Researcher: The target is prophage pi2 protein 38: MKLVEFAELLTETGLIIQYHSFKKGQAPNPPYVVYTAGRPVVQLGDNQQEFKVDTVIVELVTDKKELALEEKLENLLNQSKFFFEKEDETYIDSEELFVVTYSVYLY
The starting binder is an antibody Fv: VH: QVQLVQSGAEVKKPGSSVKVSCKASGYTSTNSAIHWVRQAPGQGLEWIGVISPEYGSTAYNQKFKGRATITADKSTSTAYMELSSLRSEDTAVYYCARRGDRDDGYYITFGVWGQGTLVTVSS VL: QIQLTQSPSSLSASVGDRVTITCSASSSVLGLYWYQQKPGKAPKAWIYKASNLESGVPSRFSGSGSGTDYTLTISSLQPEDFATYYCQQFSSYPLTFGGGTKVEIK

Backbone model:
Amino acid sequence: MKLVEFAELLTETGLIIQYHSFKKGQAPNPPYVVYTAGRPVVQLGDNQQEFKVDTVIVELVTDKKELALEEKLENLLNQSKFFFEKEDETYIDSEELFVVTYSVYLY
Amino acid sequence: QVQLVQSGAEVKKPGSSVKVSCKASGYTSTNSAIHWVRQAPGQGLEWIGVISPEYGSTAYNQKFKGRATITADKSTSTAYMELSSLRSEDTAVYYCARRGDRDDGYYITFGVWGQGTLVTVSS
Amino acid sequence: QIQLTQSPSSLSASVGDRVTITCSASSSVLGLYWYQQKPGKAPKAWIYKASNLESGVPSRFSGSGSGTDYTLTISSLQPEDFATYYCQQFSSYPLTFGGGTKVEIK
């Protein structure tokens, strides 16, 4: 699956979605999603051949803790049968923002 | 089928404000983001900004930040774009647009457009 | 922001001609989208993700490209293809359109 097709999936959330990051002063007011190409992961196939799995780093940005919204995004990924890992949650004090990060594997 | 119906044409004086409405009707996914795009006479298309009606978040083209305000009312399925401190250069057709729907997957293209609202700014 | 440069800005061609319109992005985009607009009408989605035709678009239209360089081609121009064509990116805000290519039939 290509990154552009994954971006189309994210539009089902109804959230504002941006590739990479917003420039200073251009970020939307929360909530919104940022996604970027992650570092590919090298795996061994059944025949011992190495192959790369592309990854996407997804950041859900909110101005308050929003468990229902996290669940909505996670349900979308599950229903679309993407393997993903929920990473750490970060609070950015200077911006007063919560950032929940997901690593999604594009098999 | 989703339709976007916009408010009627307006004539405004320089320095005033205009507020254009965009109502979604028909069978629809009510969660889709609503974008605003304008087109000056004989010119190309220019993106103004976007609202997520479900969550209320907005983003603006920096060119319009400070003058454009995009809002939505979920209860009436209506989005609004207000442009203040109008100048003659703001004379344009203003469109609302959203993603289209597909039977076989996801769809990001502006597949549904309002009919457009002509805003004329003249003394 | 990502600038999209369309070329040519206008062209005039005969029925049956092959027409190619280019769209060049100032930086790589994930996909490119094309719209057809006829005078007095809202734009219509025409080609999505660089190469996929919208429903009802005649097969004489095709799109190609990746990264920064994209094309829309009409293999055999017809009178009903008179319109302005815009490219558009949805990778990075602000969303941007090309300047348009006006196609006129001789």
How does it sit?

Modeller: All structures and outcomes here are predictions, with no measured affinities behind them. H: and L: mark the antibody's heavy and light chains, each numbered sequentially; unprefixed residues are the target's.

CDR-H2 lies against two target loops, where H:Y55 nestles among G14, L15, P31 and nearby L69 and hydrogen-bonds to K72. CDR-H3 covers the helix bearing E8, T11 and E12. Salt bridges join H:R99 to E12 and L:K49 to E8, while CDR-L3 follows the strand at Q18 and Y19.

Researcher: The first round combines H:A33N in CDR-H1 with L:S91F in CDR-L3. The alanine has no lasting contact, and the serine shares a backbone hydrogen bond with Y19. What happens?

Modeller: Predicted affinity is higher, so this becomes the reference, the design that subsequent changes build on and are compared with. H:N33 hydrogen-bonds to the L15 backbone, and L:F91 rests against Y19. H:Y55 gains a bond to the T13 backbone, while L:L30 leaves Y35. Either the new polar bonding or the aromatic packing could be responsible.

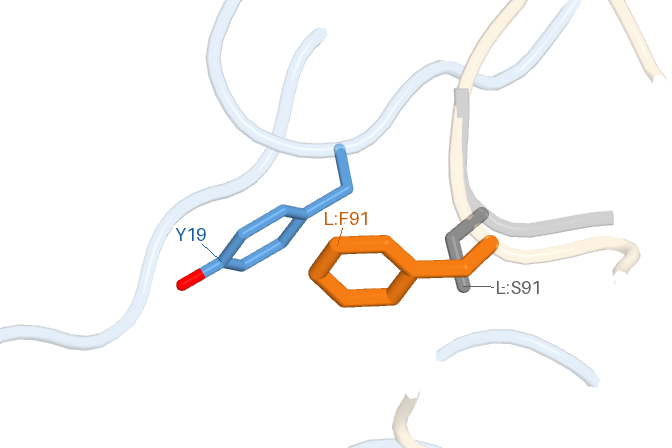
L:S91F beside Y19, with the old side chain gray, the new one orange and the target blue. Throughout, dashed lines are the polar contacts of just the one model drawn; the description keeps to bonds found in a majority of the models.

Researcher: What about H:Y107N in CDR-H3, where the tyrosine leans on E8?

Modeller: Predicted binding is essentially unchanged, and the reference stays. The asparagine makes no persistent contact, suggesting that the ring's packing contributes little.

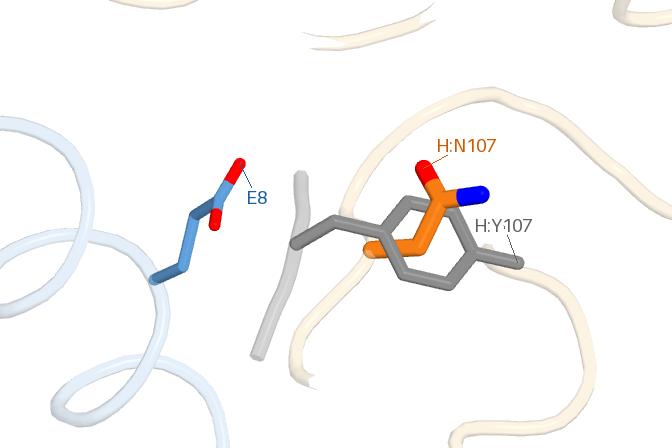
H:Y107N beside target E8.

Researcher: Next come H:R99Q, H:I108V and L:L30Y together. The arginine bonds to T11 and E12, the isoleucine covers A7, E8 and T11, and the CDR-L1 leucine touches L3 and V4.

Modeller: They come out about level in the prediction and are not kept. H:Q99 only grazes T11, H:V108 retains E8 and T11, L:Y30 retains V4, and H:N33 loses its L15 bond. The thinner contacts do not explain the level result.

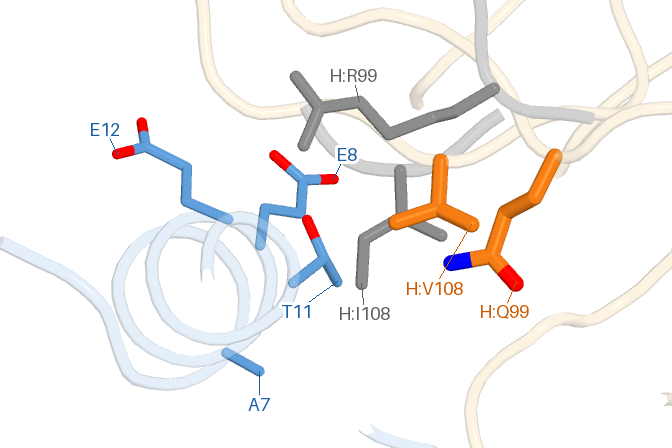
H:I108V and H:R99Q with target A7, E8, T11 and E12.

Researcher: L:Y93M replaces a CDR-L3 tyrosine that lies against I16, Q18 and F22, its backbone bonded to Q18. How does methionine fare?

Modeller: It is computed to be favorable and joins the reference. Its partners and backbone bond are the same, so the contacts give no clear reason. A flexible, nonpolar chain may simply fit this largely hydrophobic patch better than a rigid ring.

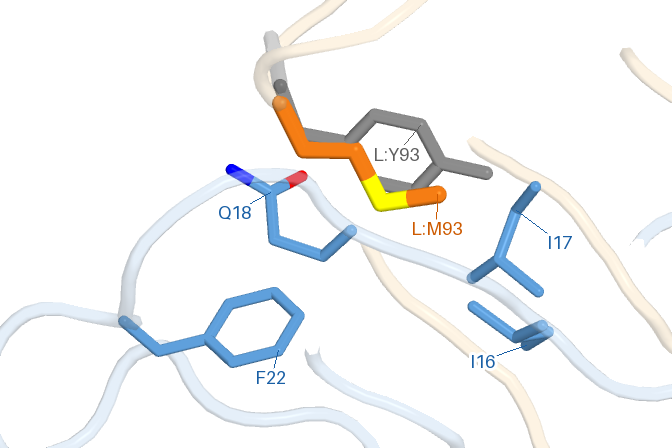
L:Y93M with target I16, I17, Q18 and F22.

Researcher: And H:R99E with L:Y33E? The arginine pairs with E12, and the CDR-L1 tyrosine brushes V4 and E8.

Modeller: Predicted affinity is lower, so both are dropped. Neither glutamate holds a contact, and the H:N33 bond to L15 disappears. Acids placed near E8 and E12 probably meet repulsion, though the round cannot divide the cost between them.

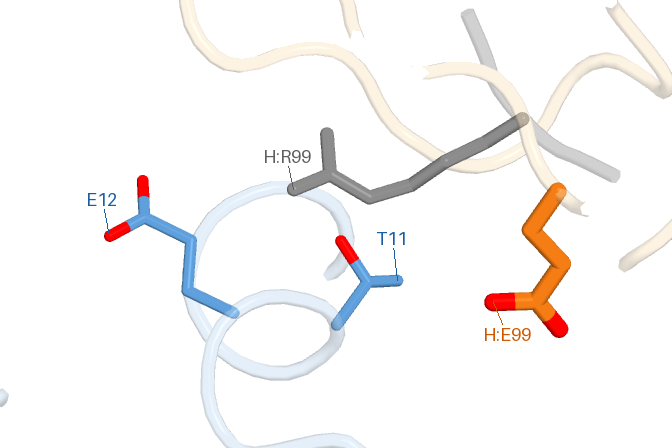
H:R99E with target T11 and E12.

Researcher: H:N33L replaces the asparagine that bonds to the L15 backbone. Does that matter?

Modeller: Predicted affinity is about the same, and asparagine stays. Leucine sits against L15 and I16, so nonpolar packing may compensate for the missing hydrogen bond.

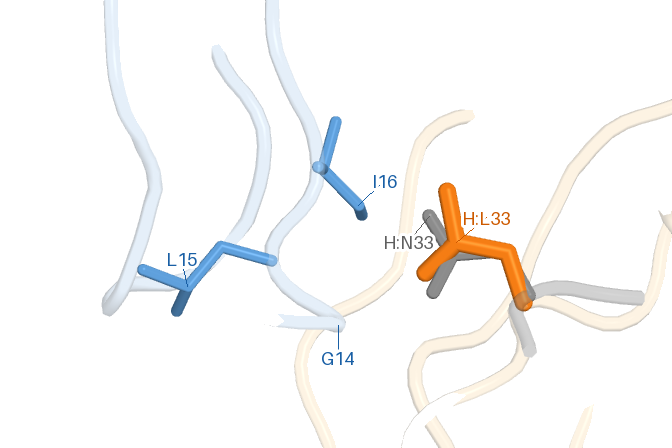
H:N33L with target G14, L15 and I16.

Researcher: Now that asparagine lengthens, H:N33Q, alongside H:G56S and H:T58A in CDR-H2. The glycine has no regular partner; the threonine hydrogen-bonds with N29.

Modeller: The set is computed to be roughly neutral, leaving the reference in place. H:Q33 bonds to the G14 and L15 backbones, H:S56 stays unengaged, and H:A58 merely skims I16, P28 and N29. H:A59 picks up I16, while packing fades between H:S57 and P31 and between L:M93 and Q18. Gains and losses may cancel.

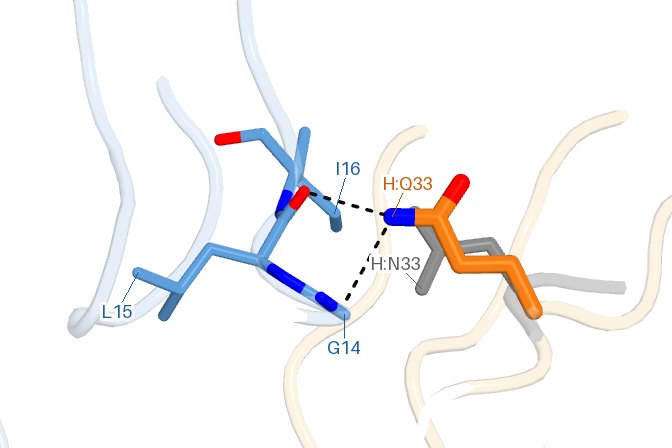
H:N33Q with target G14, L15 and I16.

Researcher: What of H:R99N with H:Y107L? In the reference, the arginine bridges to E12 and the tyrosine lightly touches T11.

Modeller: Predicted binding is about unchanged, and neither is adopted. H:N99 has no stable contact, H:L107 meets E8, and H:N33 loses its L15 bond. Two neutral replacements for H:R99 now suggest that its salt bridge is dispensable, although accompanying changes could mask a cost.

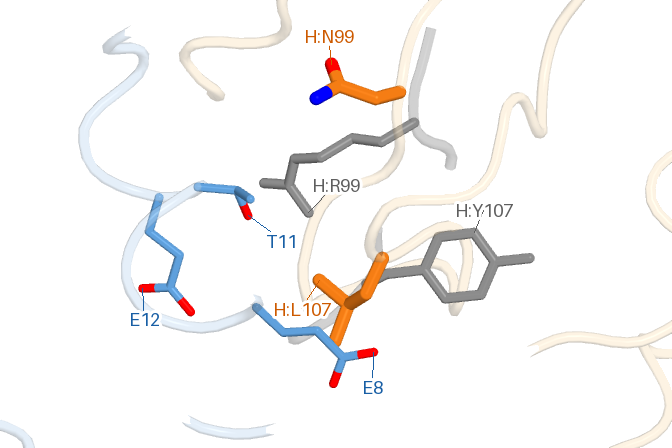
H:Y107L and H:R99N with target E8, T11 and E12.

Researcher: The next round pairs H:N33A with H:Y55F. The asparagine bonds to L15, and the tyrosine, besides its packing, bonds to K72 and the T13 backbone.

Modeller: This pair comes out behind in the prediction and is discarded. H:F55 still lies against G14, L15, P31 and L69, but those hydrogen bonds all vanish, as does the H:R99 bridge to E12. The polar bonds likely matter, though the tyrosine hydroxyl's share cannot be separated from the asparagine's.

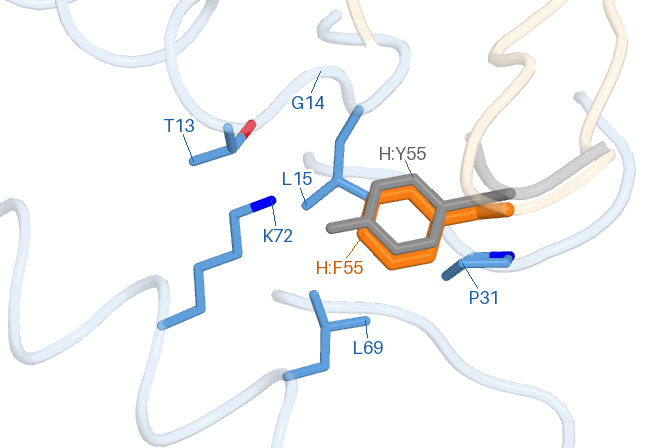
H:Y55F with target T13, G14, L15, P31, L69 and K72.

Researcher: L:S92T adds a methyl group to a serine that just reaches Q18. What follows?

Modeller: Predicted affinity holds roughly steady, so the reference keeps serine. Threonine only brushes Y19, apparently trading one marginal contact for another.

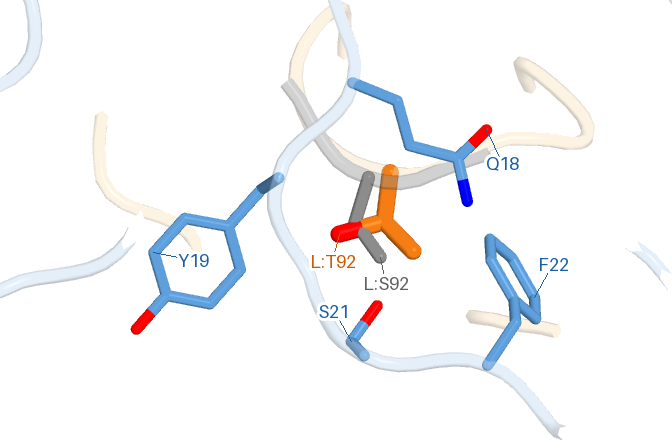
L:S92T with target Q18, Y19, S21 and F22.

Researcher: And H:D103E, at a CDR-H3 aspartate with no consistent target contact?

Modeller: It is computed to be about neutral and is not retained. Glutamate finds no partner either, so the extra length probably offers nothing here.

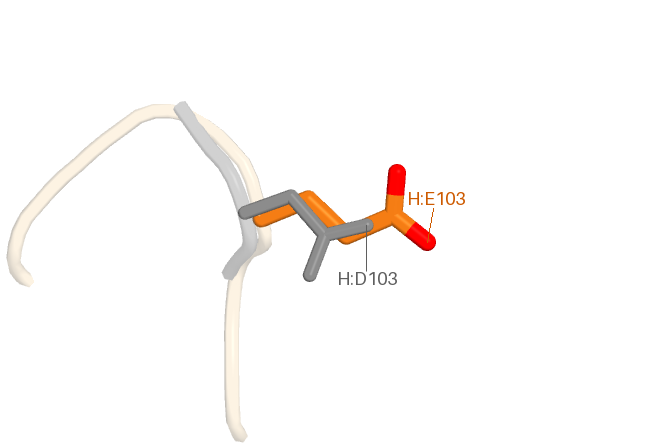
H:D103E, with no target residue close enough to draw.

Researcher: Consider L:F91V with L:S92P. In the current reference, the phenylalanine presses on V4 and A7 and shares a backbone bond with Y19; the serine grazes Q18.

Modeller: Predicted binding is reduced, and the reference stands. L:V91 touches Y19 but lacks the backbone bond and the helix contacts. L:P92 skims Q18 and Y19, and L:M93 loses F22. Valine may be too short to reach the helix, or proline may bend the loop away from the strand.

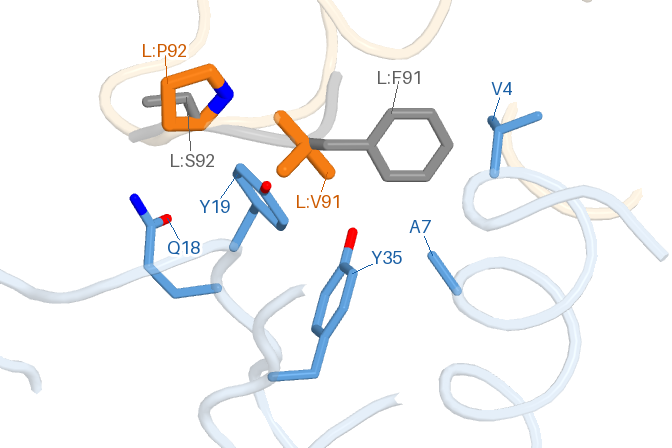
L:F91V and L:S92P with target V4, A7, Q18, Y19 and Y35.

Researcher: What about H:T109Q, L:F90P and L:S92T together? The first two positions, in CDR-H3 and CDR-L3, have no sustained contact, and the serine faintly touches Q18.

Modeller: The combination comes out ahead in the prediction and becomes the reference. H:Q109 and L:P90 remain unengaged, but L:T92 hydrogen-bonds to the Y19 backbone. The H:Y107 backbone gains a bond to T11, and L:K49 a salt bridge to E5. Meanwhile H:E54 loses a bridge to K72, and L:M93 its packing against Q18. Since L:S92T alone is neutral, its companions may reshape the loops, but no single change can take the credit.

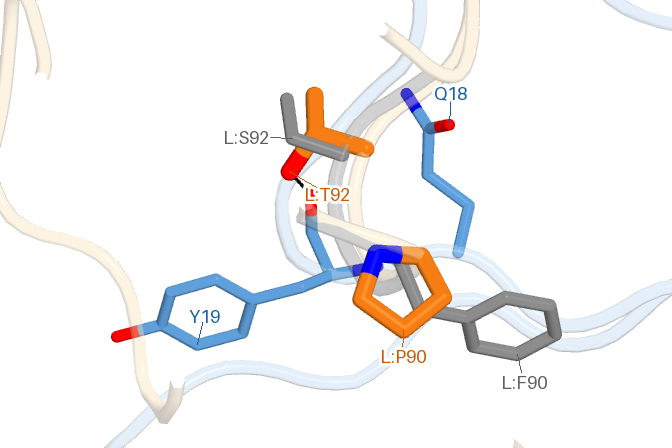
L:S92T and L:F90P with target Q18 and Y19.

Researcher: H:G111A alters a CDR-H3 glycine without a steady partner on the target. Any effect?

Modeller: Predicted binding is practically unchanged, and glycine remains. Alanine also stays off the target. H:R99 loses its hydrogen bond to T11, seemingly at little cost.

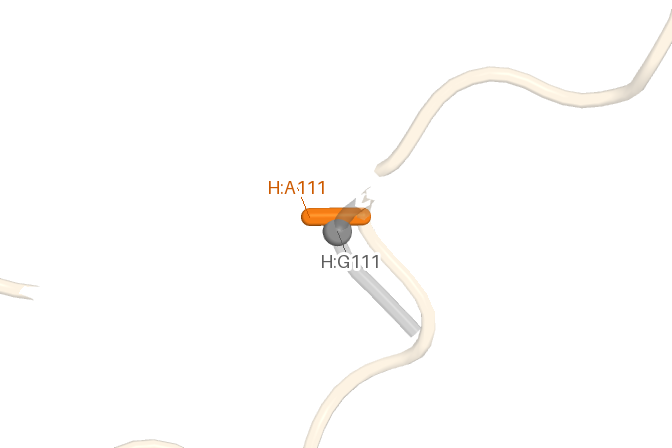
H:G111A, with no target residue near enough to show.

Researcher: How does H:N33L fare on this reference, where the asparagine still bonds to the L15 backbone?

Modeller: It comes out about even in the prediction and is not carried forward. Leucine again settles against L15 and I16, supporting the idea that packing can substitute for that bond.

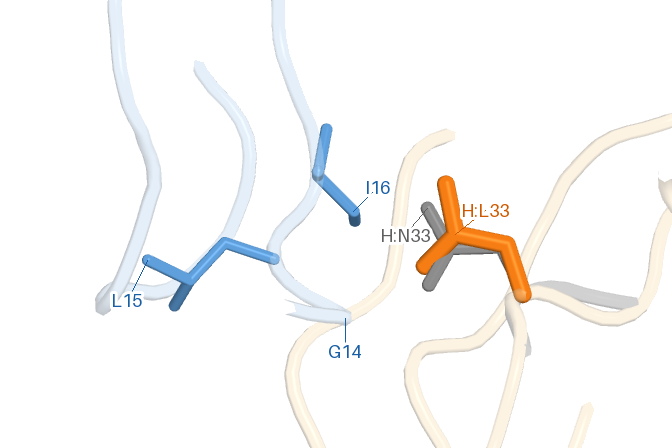
H:N33L beside target G14, L15 and I16.

Researcher: Which design is best overall?

Modeller: The one carrying H:A33N, H:T109Q, L:F90P, L:S91F, L:S92T and L:Y93M. Its interface is confidently modelled, and its predicted binding is far improved over the start: VH: QVQLVQSGAEVKKPGSSVKVSCKASGYTSTNSNIHWVRQAPGQGLEWIGVISPEYGSTAYNQKFKGRATITADKSTSTAYMELSSLRSEDTAVYYCARRGDRDDGYYIQFGVWGQGTLVTVSS VL: QIQLTQSPSSLSASVGDRVTITCSASSSVLGLYWYQQKPGKAPKAWIYKASNLESGVPSRFSGSGSGTDYTLTISSLQPEDFATYYCQQPFTMPLTFGGGTKVEIK

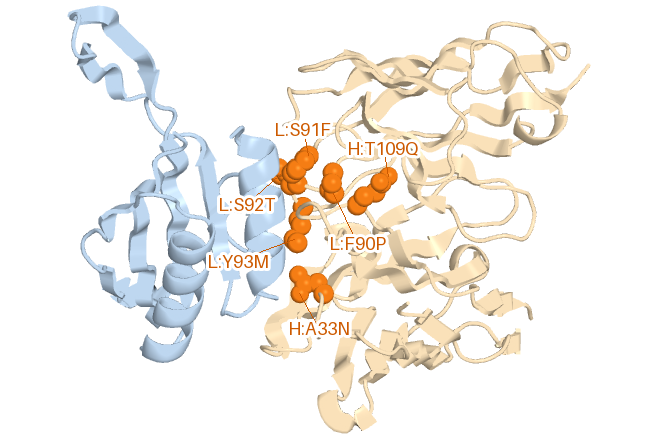
The final complex, with the target pale blue, the binder pale orange and side chains that differ from the start as orange spheres.

Researcher: What does this target want from a binder?

Modeller: The predictions favor a CDR-L3 that hydrogen-bonds along Q18 and Y19 and supplies nonpolar side chains on either side. Methionine at L:93, against I16 and F22, is the only gain isolated to one change. An aromatic L:F91 against V4 and A7 is favored in combination, as is L:T92 with L:P90 and H:Q109.

On the heavy chain, they favor keeping H:Y55, with a ring for packing and a hydroxyl for T13 and K72, alongside a residue at H:33 that reaches L15 by either hydrogen bonding or packing. Facing the acidic helix, the best design keeps positive L:K49 and H:R99, although neutral amides at H:99 appear tolerated.

The combinations to avoid, by these predictions, are acids at H:99 and L:33, alanine at H:33 with phenylalanine at H:55, and valine at L:91 with proline at L:92.